The target was a NERD domain-containing protein from Paenibacillaceae, or possibly one domain of it: MERLADWLKRELKLDTVRFVERQTHGHLLRGNVQGRDIDLLVISSGHVWVKHPAARSWSTTGIYVPERVGF

The starting binder was an antibody Fv, its heavy and light chains each numbered sequentially: VH: QVQLVQSGAEVKKPGSSVKVSCKASGGTLSYYIVSWVRQAPGQGLEWMGGIPVYDGNANYAQKFQGRVTITADESTSTAYMELSSLRSEDTAVYYCARLSPLFSARRGNFSLALAIWGQGTTVTVSS VL: QSALTQPASVSASPGQSITISCTGTSSDIGNNDRLSWYQQHPGKAPKLLIFDVSSRPSGVSHRFSGSKSGNTASLTISGLQAEDEADYYCSSLLSLTYSVFGTGTKVTVL

The two are predicted to dock like this:
Amino acid sequence: MERLADWLKRELKLDTVRFVERQTHGHLLRGNVQGRDIDLLVISSGHVWVKHPAARSWSTTGIYVPERVGF
Amino acid sequence: QVQLVQSGAEVKKPGSSVKVSCKASGGTLSYYIVSWVRQAPGQGLEWMGGIPVYDGNANYAQKFQGRVTITADESTSTAYMELSSLRSEDTAVYYCARLSPLFSARRGNFSLALAIWGQGTTVTVSS
Amino acid sequence: QSALTQPASVSASPGQSITISCTGTSSDIGNNDRLSWYQQHPGKAPKLLIFDVSSRPSGVSHRFSGSKSGNTASLTISGLQAEDEADYYCSSLLSLTYSVFGTGTKVTVL
């Protein structure tokens, strides 16, 4: 989980990131960038989705977590 | 800083094909989506197609369907665009660009745009 | 997919403001917030100027602003400077692997 969080922080230029929980369809994390919280979901395929915490739906980032990161 | 480095200029005869490469330096394309965009002399930007380098499933503008093939090699972080049955109208600068996630502080979320562009590859089609 | 419609040219004197329009369909613009603007100087690759309708990437001057109303996106350049003389393109990301560009606008600084 720390490797995934570190990769996401670097790739998305987040100020902070932490693992929240493992879900059936992926890993939920919480990031912060420029004083704003953002939810991150990495689904089993490696696709990275993001949303404002209050939003009802996820938005794709168009990127995948590489296998070398391990998640 | 990520740079996209494209293959060099080409001079081609009508009816032939050209294959342009686009390789990331100082970063990767392997988990990103790459678009190909061309620009004829004195003309505007024209989107040709895009490919997720990861899965290889390209999509094309209808104008180029059947003549353009966009491929990628994930292991080398390289995308390719091949245009066949060349005509003089295909004389243009061909660009690759990486679709990048970008944070929007105003909206509090990420969006997507073509943030990183290759230097362009001039293809000249003449008899 | 048809290109998004932009005026062919716009000109103004230094210090003035200009607005470039970009018109499409509801699918292209009205219901799509993945709208971007690109600046291109002669002989150079395009440079991302605005994304997400109105957001500026790091390093882009606050003189550039974007907006949308209905099926028309707009780029405004305030305090026009000589280096702003370039071609400007809007773009709509319709899916991860499908985009459309506007017809382009040449900005001339008088």

The site included a hydrophobic patch of target residues L12, L14, I38 and V50, strand residues V33 and R36, a loop from T60 to P66, and helical W7 and E11. The heavy chain supplied most of the contacts. All structures and binding outcomes were computed rather than measured.

The first step mutated heavy Y to E at position 31. The tyrosine lay against target W7, E11, Y64 and P66, with a backbone hydrogen bond to Y64. Predicted affinity fell sharply, and no reliable pose emerged. The new carboxylate may have repelled target E11.

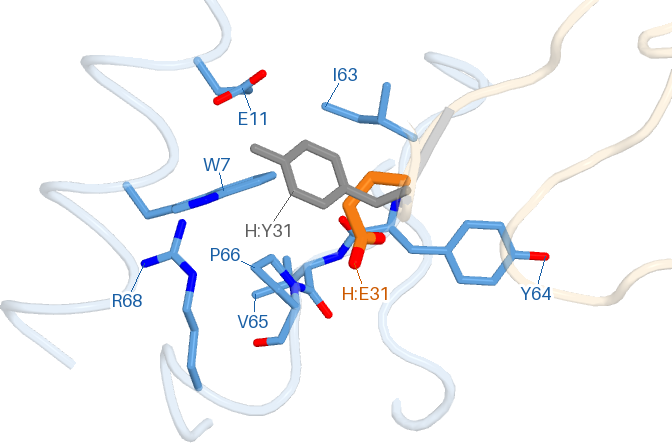
Heavy Y (gray) to E (orange) at position 31, overlaid on the earlier pose, with target W7, E11 and Y64 in blue. The close-ups each come from a single predicted structure, whose polar contacts are dashed; the text follows the consensus of the predictions, so the two can differ.

The next step made three heavy mutations: Y to I at position 31, F to D at 110 and L to S at 112. Heavy Y31 met the target helix and loop, F110 covered the hydrophobic patch, and L112 touched target T61. The variant ranked far worse and could not be placed confidently. Burying aspartate in the patch was a plausible cost, though not an isolated one.

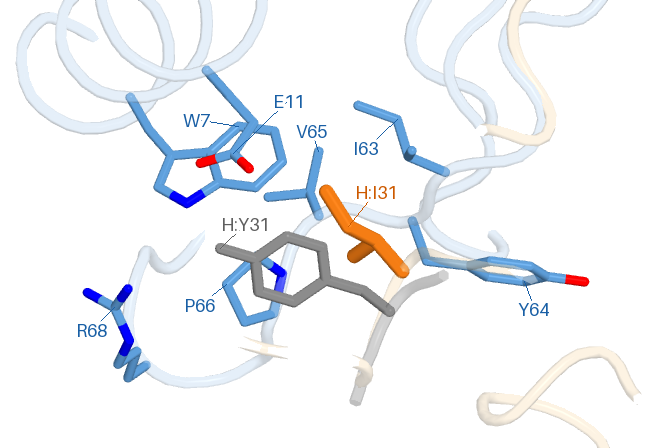
Heavy Y to I at position 31, overlaid near target W7 and Y64.

Heavy I to P at position 33 and N to S at 109 were then combined with light L to V at 94. Heavy I33 grazed target G62, heavy N109 rested on target K51, and light L94 had no lasting contact. A large fall in predicted affinity followed, with an uncertain pose. Proline may have distorted the first heavy loop.

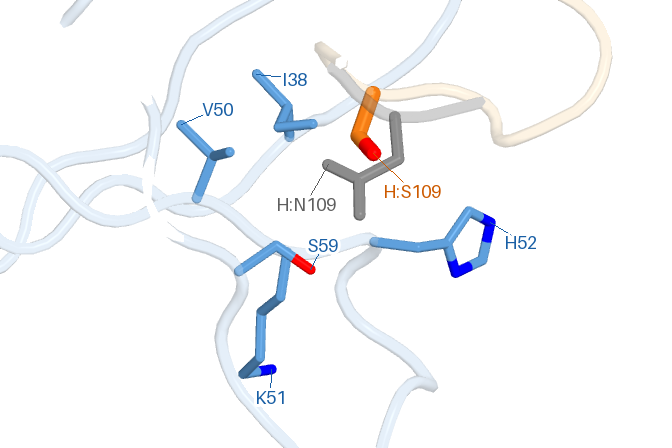
Heavy N to S at position 109, overlaid near target K51 and H52.

Heavy F to N at position 103 replaced a ring lying across target V33, Q34 and R36. This design ranked far worse and lacked a dependable pose. A small polar amide probably could not replace the ring's broad packing surface.

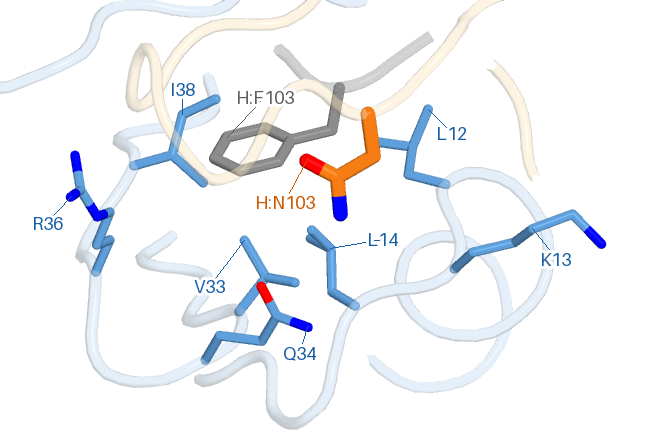
Heavy F to N at position 103, with target V33, Q34 and R36.

Next came heavy A to E at position 105, where the backbone hydrogen-bonded to target R36. Predicted affinity was essentially unchanged, and the starting design remained the current lead. The bond persisted, presumably because it did not depend on the side chain.

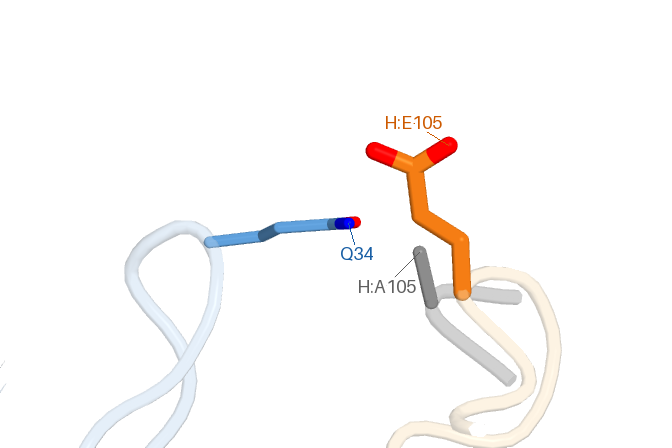
Heavy A to E at position 105, beside target Q34.

Another step joined heavy I to P at position 33, A to P at 105 and F to Y at 110. The old residues respectively brushed target G62, bonded to R36 and covered the hydrophobic patch. Predicted affinity dropped steeply, leaving no trustworthy pose. Either proline might have strained a loop, or the tyrosine hydroxyl might have suited the patch poorly.

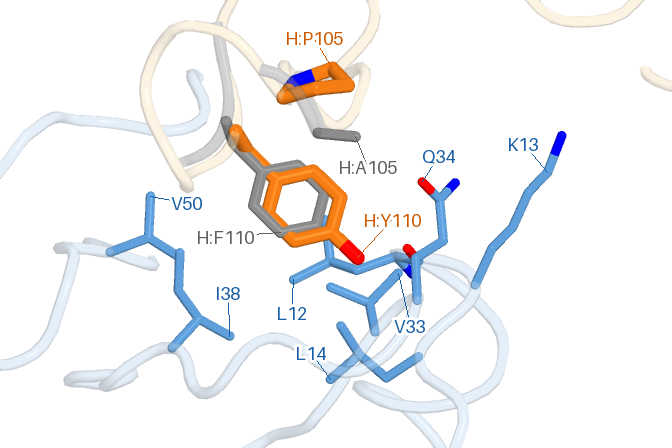
Heavy F to Y at position 110 and A to P at 105, overlaid near target L12, L14 and Q34.

Heavy I to P at position 33 and F to Y at 110 were tried again, now with light R to N at 34, whose arginine skimmed target T60. The result ranked far worse, with its placement unresolved. Suspicion fell on the two recurring heavy mutations, although their effects could not be separated.

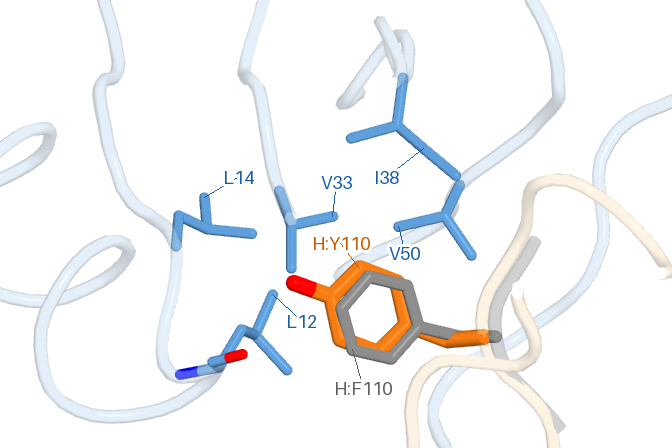
Heavy F to Y at position 110, overlaid near target L12, I38 and V50.

The following step mutated heavy S to T at position 100, A to P at 105 and N to S at 109. The serine had no steady partner, the alanine backbone bonded to target R36, and the asparagine touched target K51. Predicted affinity rose, and all three mutations passed into the current lead. Heavy T100 still made no steady contact, P105 kept the bond, and S109 lightly brushed target I38, V50, K51 and H52. Heavy F110 lost its contact with target I38. Proline may have stiffened the loop in a useful shape, but no single mutation could be credited.

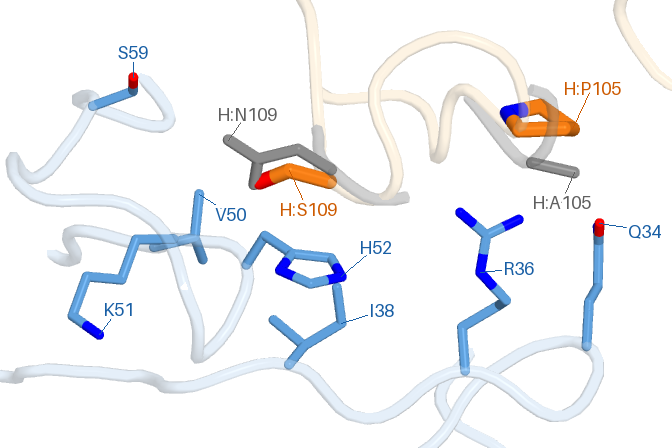
Heavy N to S at position 109 and A to P at 105, with target R36, K51 and H52.

On this lead, heavy S to E at position 109 replaced the serine that skirted target I38, V50, K51 and H52. The variant ranked far worse and gave no reliable pose. Despite the nearby lysine, a longer, charged side chain perhaps fitted badly at the rim of the hydrophobic patch.

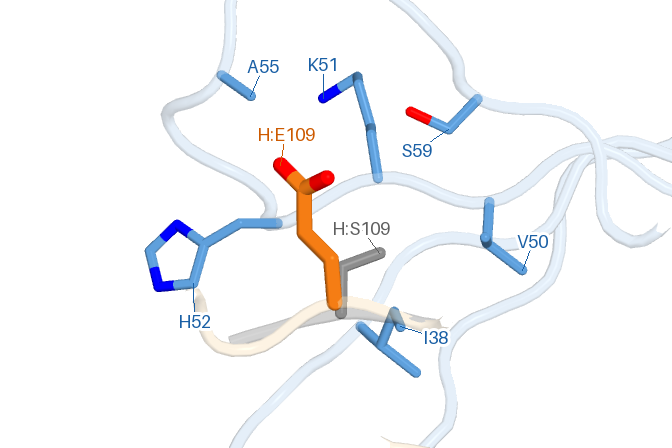
Heavy S to E at position 109, with target I38, V50 and K51.

Heavy G to I at position 108 added a side chain where glycine had only grazed target R36, I38 and H52. Predicted affinity fell. The isoleucine nevertheless lay against target R36 and H52, and heavy F110 regained target I38. These contacts did not explain the loss; the loop may have needed glycine's backbone freedom.

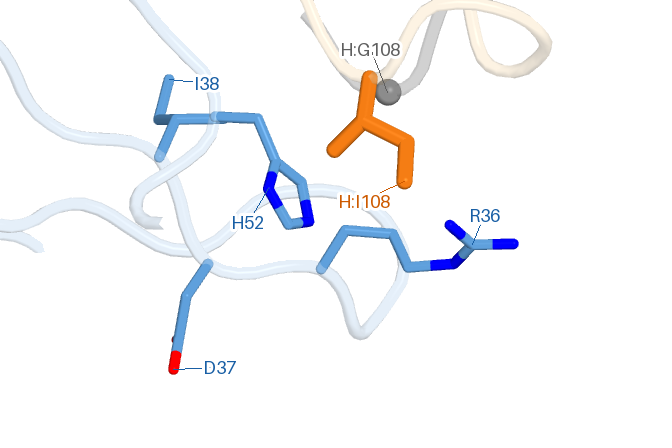
Heavy G to I at position 108, with target R36 and H52.

Heavy S to I at position 109 again replaced the serine in loose contact with target K51 and its neighbours. It ranked worse than the current lead. Isoleucine pressed against target K51 and H52, heavy F110 recovered target I38, and light R34 hydrogen-bonded to the target T60 backbone, but heavy Y54 lost target H47. The extra bulk may have shifted the binder unfavorably.

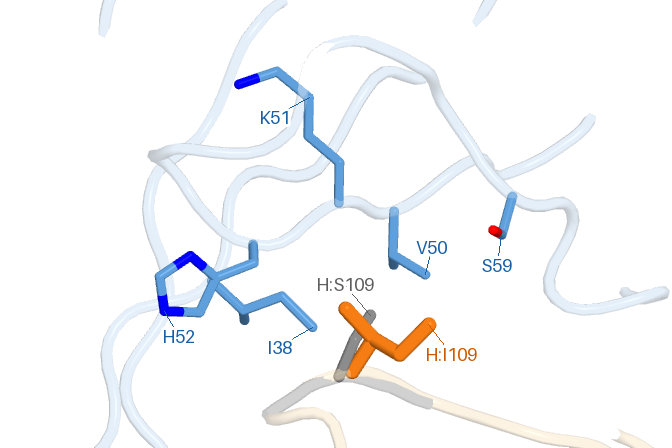
Heavy S to I at position 109, with target K51 and H52.

Three heavy mutations followed: P to D at position 52, Y to H at 54 and P to A at 101. Heavy P52 had no stable contact, Y54 touched target H47 and Y64 and bonded to the G62 backbone, and heavy P101 sat against target L12, T61 and I63. Predicted affinity fell a long way. Heavy D52 gained a hydrogen bond to target Y64, and heavy S30 and Y32 also gained contacts. However, the histidine kept only target Y64, the alanine kept only T61, and heavy Y31 lost its hold on target Y64 and P66, backbone bond included. The new contacts apparently did not repay those lost.

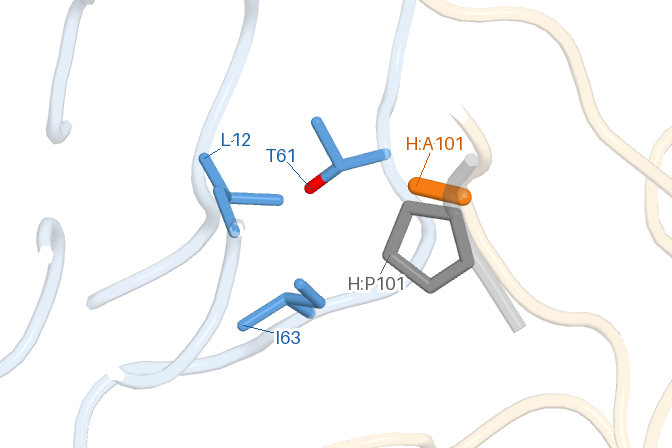
Heavy P to A at position 101, with target L12, T61 and I63.

Heavy Y to M at position 31 exchanged the ring touching target W7, Y64 and P66 for a flexible chain. The design ranked far worse. Methionine kept those partners and the backbone bond to Y64, while heavy F110 regained target I38, so the contacts offered no explanation.

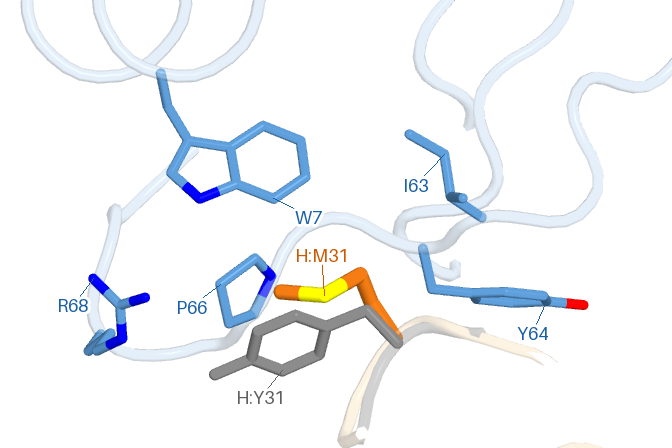
Heavy Y to M at position 31, with target W7, Y64 and P66.

Heavy Y to S at position 31 removed the same ring from target W7, Y64 and P66. This variant ranked better and became the current lead. Serine still touched W7, kept the backbone pairing with Y64, and added its own hydrogen bond to the Y64 backbone. Heavy F110 regained target I38, but it had also done so with methionine. The likelier source of the gain was thus a hydroxyl held close enough to the paired backbones to bond there.

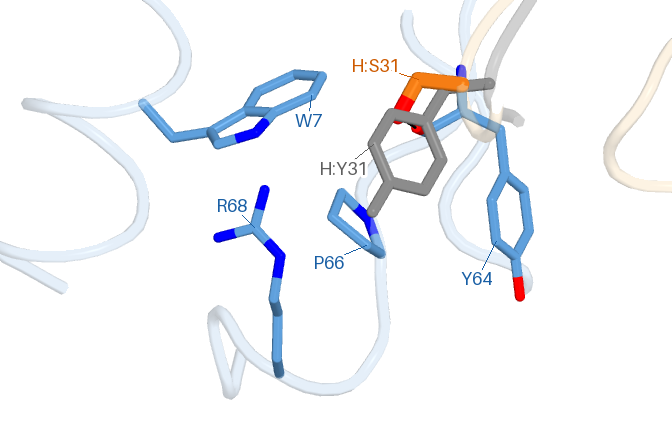
Heavy Y to S at position 31, with target W7 and Y64.

The new lead received heavy I to P at position 33, F to Y at 110 and L to R at 112. The original residues had grazed target G62, covered the hydrophobic patch and touched target T61, respectively. Predicted affinity fell heavily, and the pose was uncertain. The proline and tyrosine were again suspects, as was the added charge.

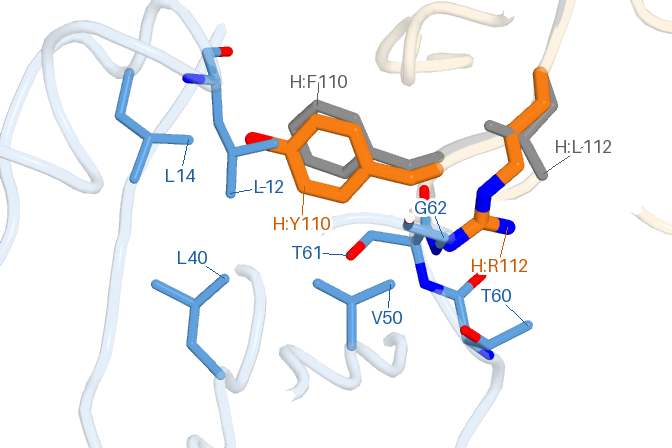
Heavy F to Y at position 110 and L to R at 112, overlaid near target L12, V50 and T61.

Heavy F to S at position 110, made alone, took the ring away from target L12, L14, I38 and V50. It ranked far worse, with no dependable placement. Serine was probably too small and polar to cover these aliphatic side chains.

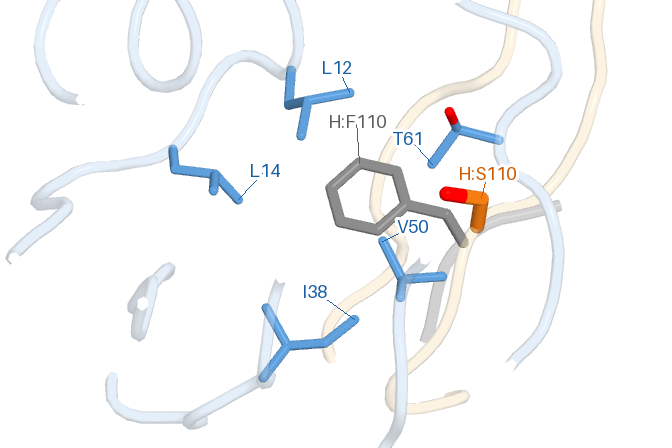
Heavy F to S at position 110, with target L12, L14, I38 and V50.

Heavy P to V at position 101 and S to T at 109 accompanied light L to T at 96. The proline had met target L12, T61 and I63, the serine had brushed the K51 region, and the leucine had rested on target T60 and G62. There was a steep fall in predicted affinity, and no clear pose. Three β-branched residues may have disturbed loop shape or packing, in unknown shares.

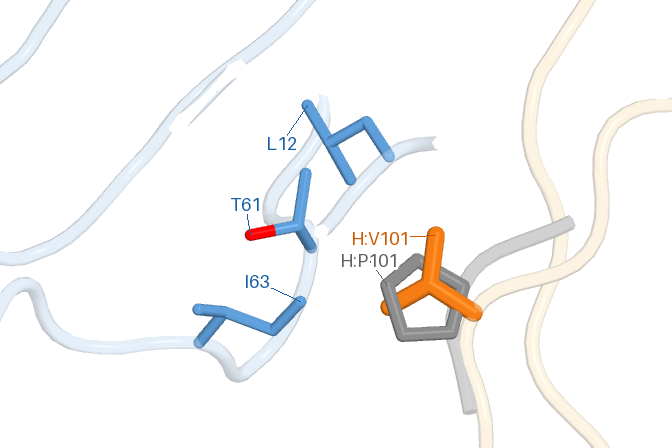
Heavy P to V at position 101, with target L12, T61 and I63.

A further step restored tyrosine by heavy S to Y at position 31, alongside heavy F to Y at 110 and L to R at 112. The old residues had engaged target W7 and Y64, the hydrophobic patch, and T61, respectively. The combination ranked far worse and could not be placed reliably. Since earlier leads had accommodated heavy Y31, the other two mutations were the likelier causes of the lost pose.

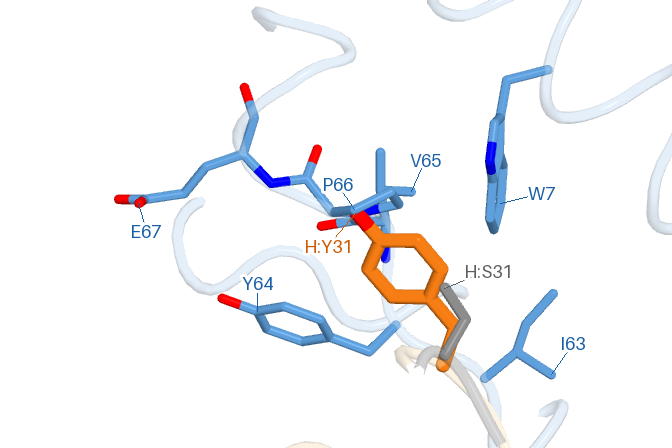
Heavy S to Y at position 31, overlaid near target W7, Y64 and P66.

The best design carried heavy S31, T100, P105 and S109, had a confidently predicted interface, and ranked far better than the start: VH: QVQLVQSGAEVKKPGSSVKVSCKASGGTLSSYIVSWVRQAPGQGLEWMGGIPVYDGNANYAQKFQGRVTITADESTSTAYMELSSLRSEDTAVYYCARLTPLFSPRRGSFSLALAIWGQGTTVTVSS VL: QSALTQPASVSASPGQSITISCTGTSSDIGNNDRLSWYQQHPGKAPKLLIFDVSSRPSGVSHRFSGSKSGNTASLTISGLQAEDEADYYCSSLLSLTYSVFGTGTKVTVL

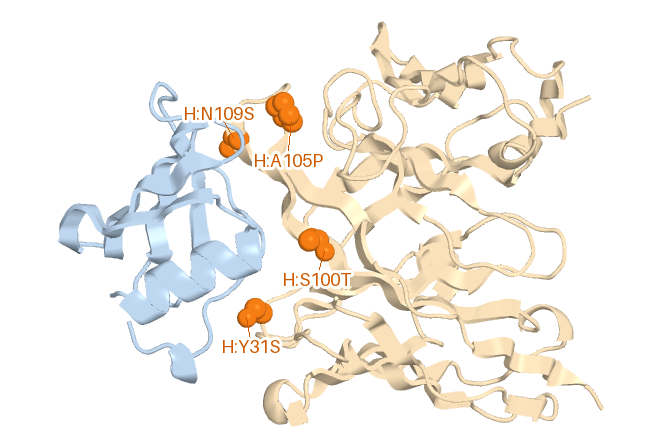
The final complex, with the target pale blue, the binder pale orange and the mutated side chains as orange spheres.

The predictions favored phenylalanine at heavy 110, over the target's hydrophobic patch, and at heavy 103, across target V33, Q34 and R36. Along the target loop, they favored designs retaining nonpolar heavy P101, heavy L112 and light L96, together with aromatic heavy Y54, although these were changed only in combinations. Heavy Y32, hydrogen-bonded to target E11, was never varied. Serine did best at heavy 31, bonding to the target Y64 backbone, and beat glutamate and isoleucine at heavy 109. Heavy 105 worked through its backbone and accepted alanine, glutamate or proline.

The predictions disfavored small polar replacements for either phenylalanine, glutamate or methionine at heavy 31, and isoleucine in place of heavy G108. Proline at heavy 33 and tyrosine at heavy 110 appeared only in poorly ranked combinations. Overall, they favored preserving the hydrophobic anchors and backbone hydrogen bonds while keeping heavy 108 and 109 small.